The site in question, on a bacterial mRNA interferase, posed an awkward chemical problem. It was made mostly of loops, with a few nonpolar side chains scattered among small, polar and charged ones, so a binder had to cover the greasy spots without stranding polar groups away from water.

Target sequence: MTLRIDHGALLVADLSPRRGTEAGKLRPVVVLQTDLLNRTGHPSTWVVPCTTRLTGESLLRVCLPAGSAGNDRECEVMIDQSRAVDNRRLRRRLGQLPPALLREVKEKIRRLGDL

The starting design, a 119-residue nanobody: QVQLQESGGGLVQPGGSLRLSCAASGFTFSDHIMYWVRQAPEKGLEWVSTITQDGSSKYYKDSVKGRFTVSRDNAKNTLYLQMNSLKPEDAAQYYCARRNYERPGSYYRGQGTQVTVSS

Co-folded model of the target and the binder:
Amino acid sequence: MTLRIDHGALLVADLSPRRGTEAGKLRPVVVLQTDLLNRTGHPSTWVVPCTTRLTGESLLRVCLPAGSAGNDRECEVMIDQSRAVDNRRLRRRLGQLPPALLREVKEKIRRLGDL
Amino acid sequence: QVQLQESGGGLVQPGGSLRLSCAASGFTFSDHIMYWVRQAPEKGLEWVSTITQDGSSKYYKDSVKGRFTVSRDNAKNTLYLQMNSLKPEDAAQYYCARRNYERPGSYYRGQGTQVTVSS
Repeated sequence: MTLRIDHGALLVADLSPRRGTEAGKLRPVVVLQTDLLNRTGHPSTWVVPCTTRLTGESLLRVCLPAGSAGNDRECEVMIDQSRAVDNRRLRRRLGQLPPALLREVKEKIRRLGDL
Repeated sequence: QVQLQESGGGLVQPGGSLRLSCAASGFTFSDHIMYWVRQAPEKGLEWVSTITQDGSSKYYKDSVKGRFTVSRDNAKNTLYLQMNSLKPEDAAQYYCARRNYERPGSYYRGQGTQVTVSS
């Protein structure tokens, strides 16, 4: 069973280590990593996590309306929380960001990096 | 002041149809993504459908795809939900909703309109 990891995909990722009987924290993540690397089977993926704790803030957040990327709840992409994660933490695919929303994520990442 | 008023609910038989309306006032309707959500007794709110500001994109919960159609008339400040082939599991109080950016994590919604599906 092979999870498809594509640039702009929305996946579910386990972003907390498991301890004892506690489950890790599952959260949606946007795949930022280029497909040039994704196609190689690279063992980690650069992602941007999402939260349902909505702030309405626009500098460091991008709104994903419910249903827009396969998400059944509105969430915000947390631009300042991007990170690489081991592919074993990636659990399932929810869908794909529409091009306009993906562009907005990429623009805010670029601005955050002064690029 | 943001106000939303749902209407058009009622009692229908399985397989029947209803058209819900939501009259919006107190804000620039065309600037906002609008949602339909529903709540069955003793259950949480469930997302049903989303329509973007100009109506160019529409999203649906999987269980209603092909049966429900969301639309909006920005000239009349009105949101619609056409519900066809209704099933007993669709019975709920239906609300239109808009995100409340002034109180993060909350939504404006109206009083709702009841949809009942029974033979």

All structures and binding changes were computed, and none was checked by experiment. Numbering runs sequentially along each chain, not by an antibody scheme. Each mutant was made from the running best, initially the starting design, and compared with it.

### Mutant 1: T50K/Y59L/G105I

In the binder's CDR2, T50 hydrogen-bonded to the backbone of target A66, and Y59 lay against target G67 and S68. In CDR3, G105 shared a backbone hydrogen bond with target L54. With T50K/Y59L/G105I, predicted binding suffered badly. No reliable bound structure emerged, and no single mutation could be blamed.

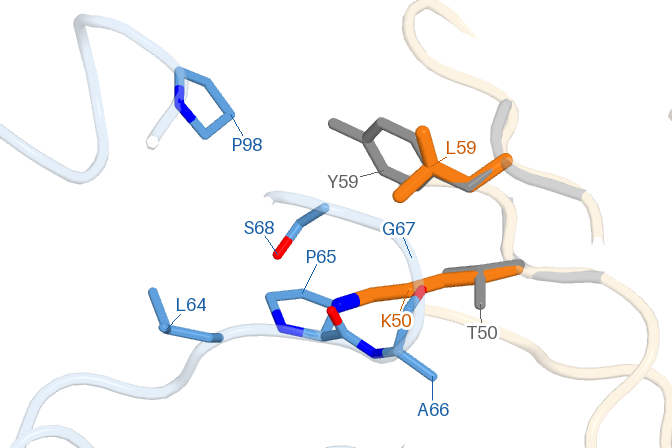
Y59L and T50K laid onto the earlier pose near target L64 to S68 and P98, with old side chains gray, new ones orange and target residues blue. Each close-up shows one of several predicted models, with close polar atoms joined by dashes; the text follows the consensus of the predictions, so the two can differ.

### Mutant 2: I33L

Binder I33, in CDR1, rested on target P65. In the I33L variant, the modelled hold on the target was weaker. The leucine's contacts were uncertain, but since the two side chains are isomers, shape probably mattered against the proline ring.

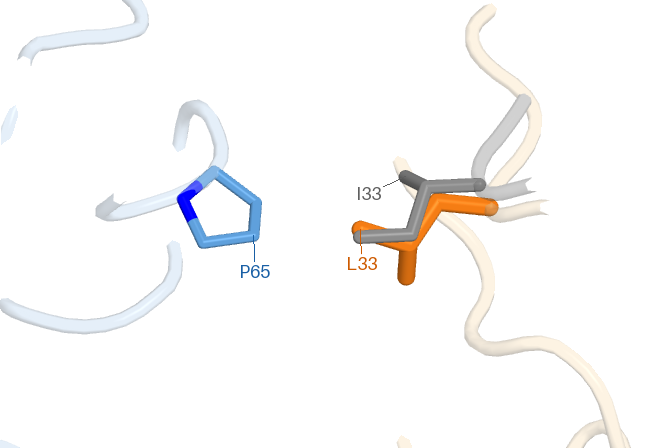
I33L beside target P65.

### Mutant 3: I33A/P104G/G105N

Binder I33 touched target P65, while CDR3's P104 and G105 met target T55 and L54, respectively. The predicted grip of the I33A/P104G/G105N variant loosened sharply. It could not be placed dependably. Alanine may have left target P65 poorly covered, though that mutation was never isolated.

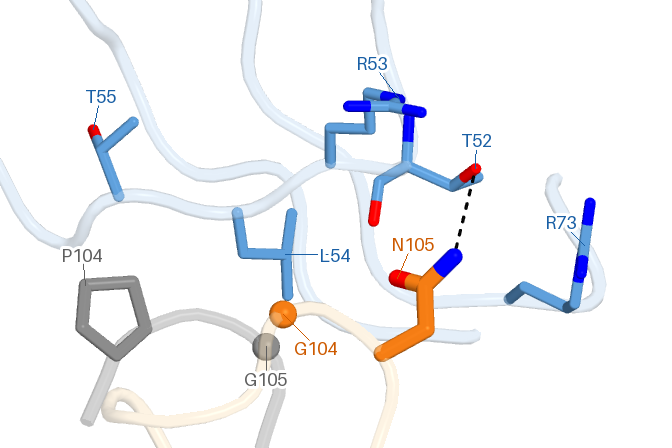
G105N and P104G near target T52 to T55 and R73.

### Mutant 4: G105N

Here G105, the binder's backbone partner for target L54, changed alone. G105N was predicted to help binding and was carried forward. The asparagine only grazed target T52, R53 and L54, but binder Y101 gained contact with target G56 as binder P104 left target T55. The benefit may have come from CDR3 settling differently.

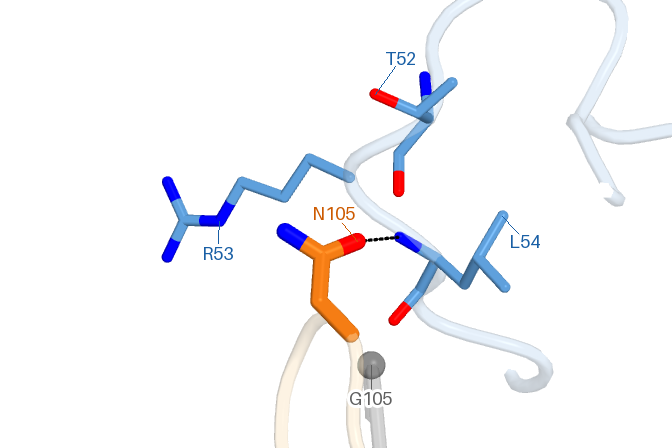
G105N beside target T52, R53 and L54.

### Mutant 5: N105E

Binder N105 sat lightly against target T52, R53 and L54. Introducing N105E greatly lowered computed binding. The glutamate just brushed target R73, and binder P104 moved against target L54. A negative charge plausibly suited the site poorly, given target D72, E74 and E76.

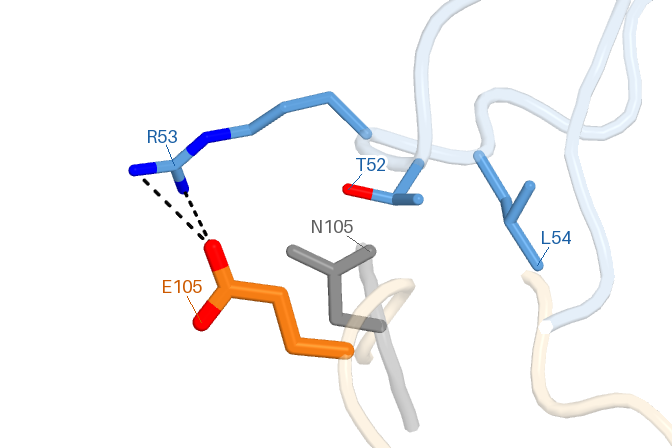
N105E with target T52, R53 and L54.

### Mutant 6: R99S

Binder R99, in CDR3, leaned on target L54 and E74 and formed salt bridges with target E74 and E76. The model suggested that R99S enhanced recognition, so it joined G105N in the running best.

Serine hydrogen-bonded to target E74, which lost its bond to binder Y107. Meanwhile, binder Y101 reached target L54 and binder N105 hydrogen-bonded to target T52. Exposed salt bridges often barely repay the cost of shedding water, and removing the bulky arginine may have let the tyrosine move in.

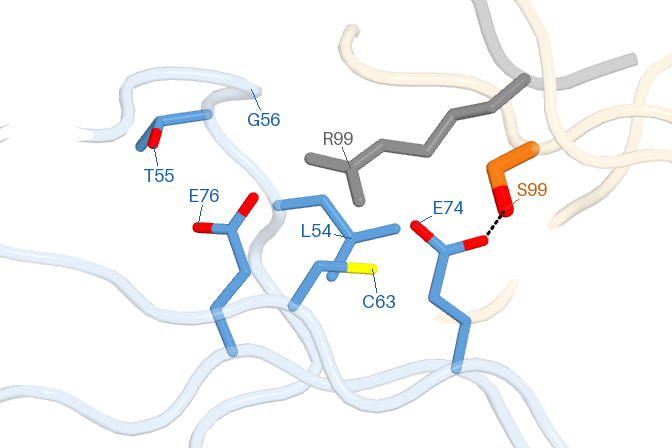
R99S among target L54, T55, G56, C63, E74 and E76.

### Mutant 7: T50I

Binder T50 hydrogen-bonded to the backbone of target A66. With T50I, predicted binding suffered heavily. No trustworthy pose was found. Isoleucine keeps threonine's branching but adds bulk and lacks the hydroxyl, so it probably left that backbone unpartnered.

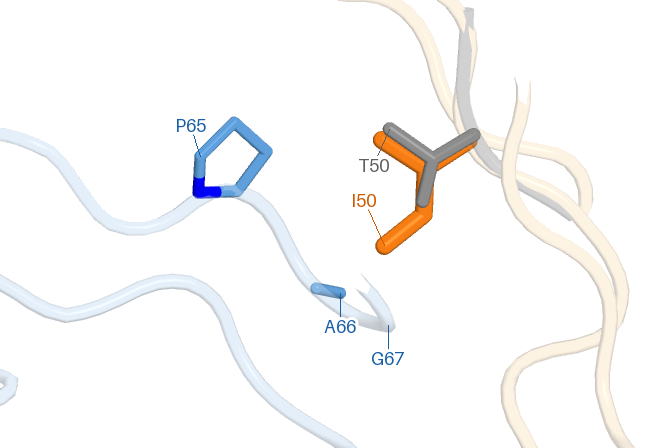
T50I laid onto the earlier pose beside target P65, A66 and G67.

### Mutant 8: Y101V

Binder Y101, in CDR3, covered target L54 and G56. In the Y101V variant, the computed hold was far weaker. The complex was unresolved, but valine was presumably too short to span the same stretch of loop.

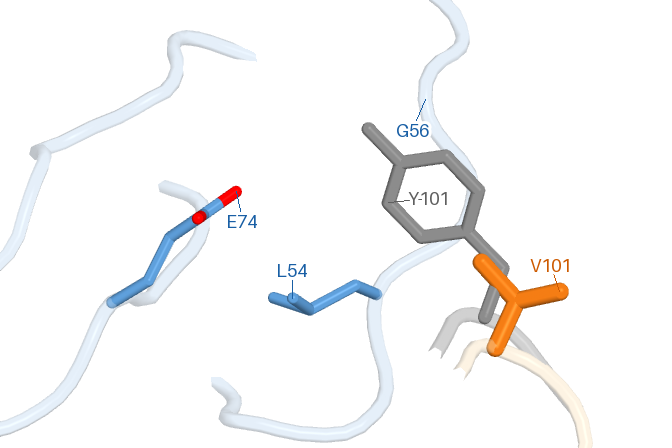
Y101V laid onto the earlier pose near target L54, G56 and E74.

### Mutant 9: H32Y/P104G/N105G

On the binder, CDR1's H32 had no consistent contact, P104 skimmed target R73, and N105 hydrogen-bonded to target T52. The predicted grip of the H32Y/P104G/N105G variant tightened. It became the running best, keeping R99S and undoing G105N.

Binder G104 now made a backbone-to-backbone hydrogen bond with target L54, and binder Y101 both lay against target E74 and hydrogen-bonded to it. Binder G105 only brushed target L54 and R73, while Y32 found no steady partner. Glycine has the backbone NH that proline lacks and turns more freely, which may explain the new bond, but credit belonged to the three mutations together.

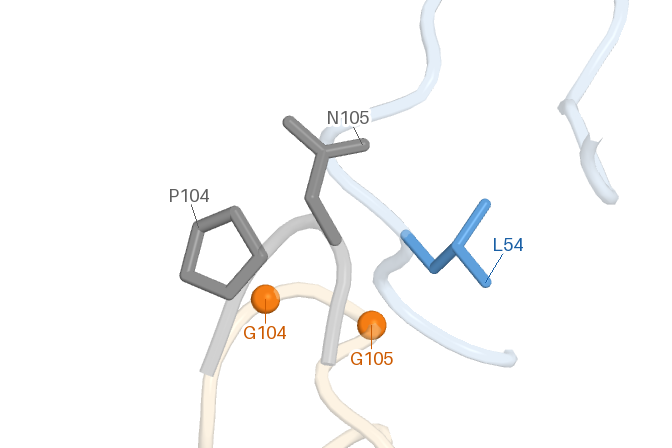
N105G and P104G near target L54, with the old binder laid onto the new pose.

### Mutant 10: Y107D

Binder Y107, in CDR3, by now made only glancing contact with target R73. Introducing Y107D lowered predicted binding steeply. Aspartate found no lasting contact, binder Y101 stopped resting on target E74, and binder G104 lost its bond to target L54. The ring may have supported CDR3's shape, or the acidic site may have repelled the new charge.

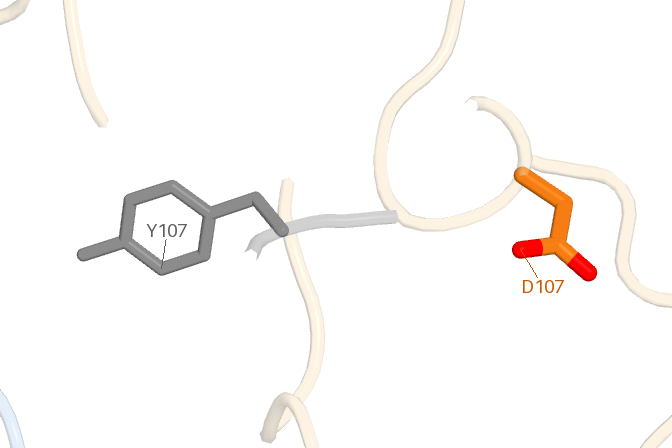
Y107D with the old binder laid onto the new pose and no target residue near enough to draw.

### Mutant 11: Y101F

Binder Y101 lay across target L54, T55, G56 and E74, hydrogen-bonding to the last. The model suggested that Y101F severely hindered recognition. It gave no dependable pose. Phenylalanine lacks only the hydroxyl, which pointed to the bond with target E74 as important.

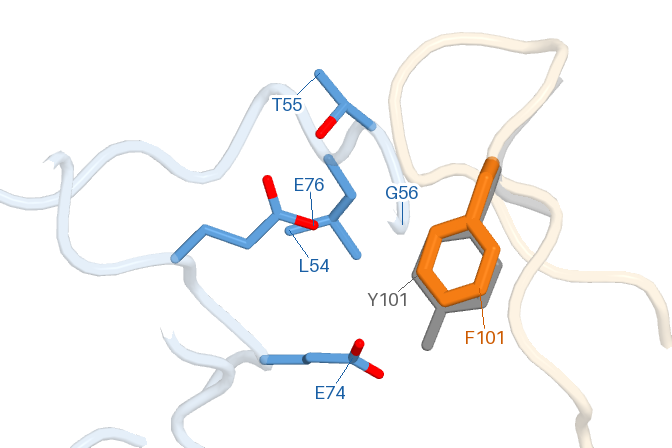
Y101F laid onto the earlier pose near target L54 to G56, E74 and E76.

### Mutant 12: Y101N

The same binder tyrosine offered a ring to target L54 through G56 and a hydroxyl to target E74. Y101N was predicted to hinder binding greatly. Its contacts remained uncertain. Asparagine can donate hydrogen bonds, but probably lacked the reach and broad face needed here.

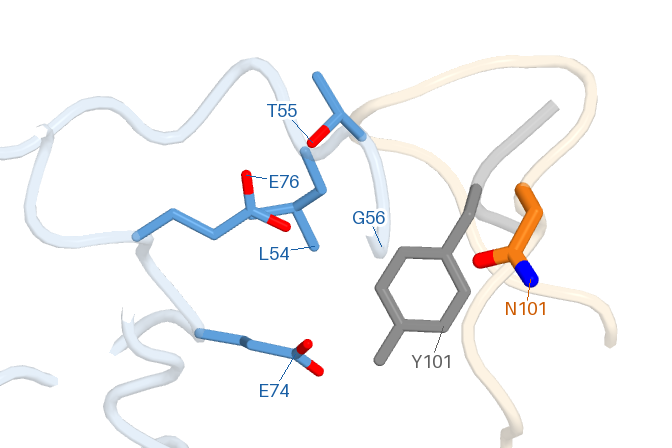
Y101N laid onto the earlier pose beside target L54 to G56, E74 and E76.

### Mutant 13: T50I/Y59L/S99R

Binder T50 and S99 hydrogen-bonded to target A66 and E74, respectively, and binder Y59 covered target G67 and S68. With T50I/Y59L/S99R, computed binding suffered severely. No convincing complex formed. T50I had already been costly alone, and arginine had trailed serine at 99, so this said little about Y59L.

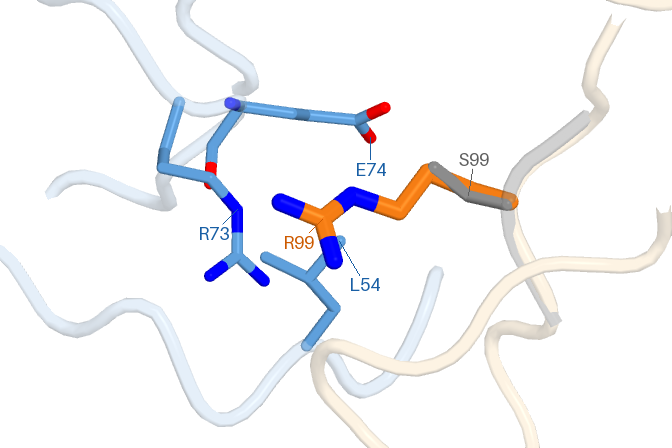
S99R laid onto the earlier pose near target L54, R73 and E74.

### Mutant 14: G104S

Binder G104 paired its backbone with that of target L54. In the G104S variant, the predicted hold was weaker. Serine instead hydrogen-bonded to the backbone of target T52 and leaned on target R53, while binder Y101 no longer lay against target E74. Even a small side chain seemed to shift the loop, and its new contacts apparently did not compensate.

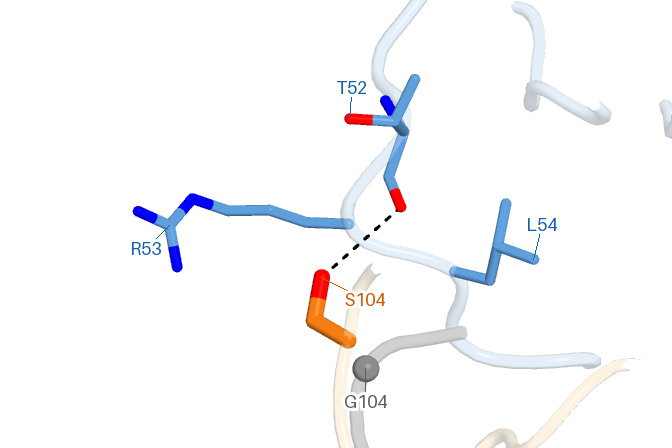
G104S beside target T52, R53 and L54.

### Mutant 15: Y35F/G104M/Y107E

Binder Y35, in CDR1, touched target A66 and E74 and hydrogen-bonded to the latter. Binder G104 bonded to target L54, and binder Y107 grazed target R73. The modelled grip of the Y35F/G104M/Y107E variant loosened drastically. No pose could be trusted, and the missing hydroxyl, added bulk and extra negative charge were all plausible causes.

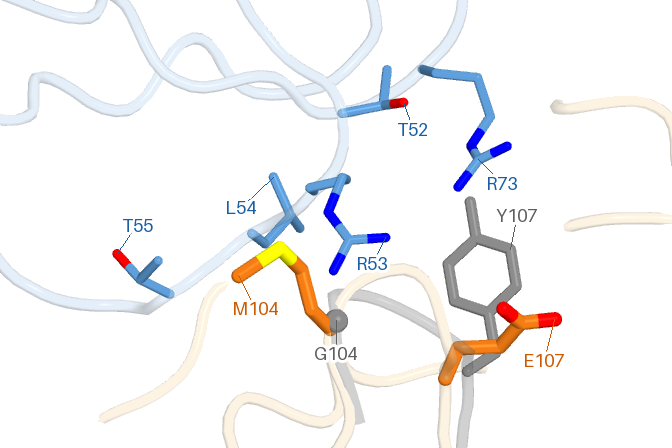
G104M and Y107E laid onto the earlier pose near target T52 to T55 and R73.

### Mutant 16: Y59H

Binder Y59 rested on target G67 and S68. Y59H was predicted to hinder binding strongly. The binder's placement was uncertain. Glycine leaves a backbone open to a flat ring, and the smaller, more polar histidine may have covered it less well.

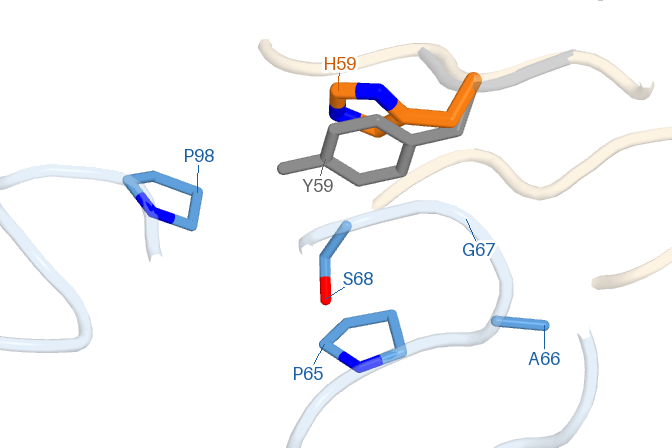
Y59H laid onto the earlier pose beside target P65 to S68 and P98.

### Mutant 17: Y101I

Binder Y101 bridged target L54 through G56 and target E74. Introducing Y101I sharply lowered expected binding. No reliable contacts could be assigned, but a greasy side chain with neither ring nor hydroxyl seemed insufficient.

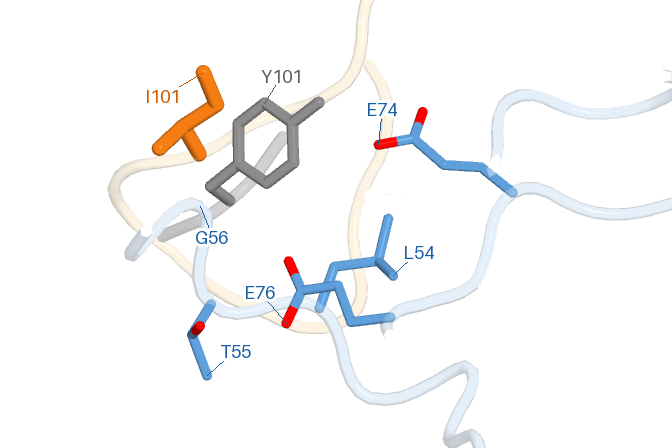
Y101I laid onto the earlier pose with target L54 to G56, E74 and E76.

### Mutant 18: T50S

Binder T50 offered its hydroxyl to the backbone of target A66. The model suggested that T50S greatly hindered recognition. Serine kept that bond, yet binder Y101 lost its snug contact with target E74, and binder G104 its bond to target L54. Threonine's methyl group may have helped seat the binder, though the local contacts did not explain these losses in CDR3.

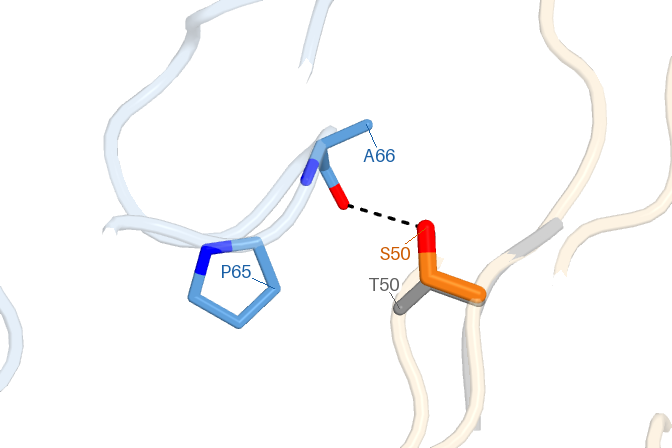
T50S beside target P65 and A66.

### The overall best

Mutant 9 finished best, with predicted binding far better than the starting design's. Its net mutations were H32Y/R99S/P104G.

Final sequence: QVQLQESGGGLVQPGGSLRLSCAASGFTFSDYIMYWVRQAPEKGLEWVSTITQDGSSKYYKDSVKGRFTVSRDNAKNTLYLQMNSLKPEDAAQYYCARSNYERGGSYYRGQGTQVTVSS

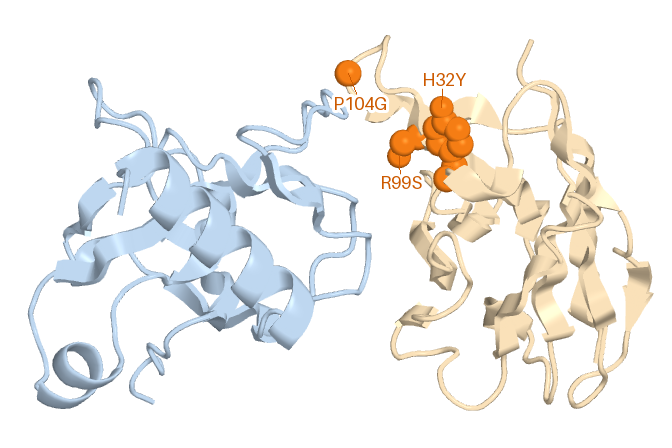
The whole final complex, with the target pale blue, the binder pale orange and side chains that differ from the start as orange spheres.

The predictions favored surrounding target E74 with neutral hydroxyls, supplied by binder Y35, S99 and Y101. Serine beat a salt-bridging arginine at 99, and 101 appeared to need both ring and hydroxyl. Glycine was favored at binder 104, where its backbone paired with target L54.

Along target P65 to S68, the favored binder residues were isoleucine at 33, threonine at 50 and tyrosine at 59. Framework W47 lay against target A66, G67 and D72 but was never varied, and binder Y35 and Y32 were never tested alone.

The predictions argued against acidic side chains at binder 105 and 107, and against assuming that conservative swaps were safe: I33L, T50S, Y101F and G104S all weakened computed binding.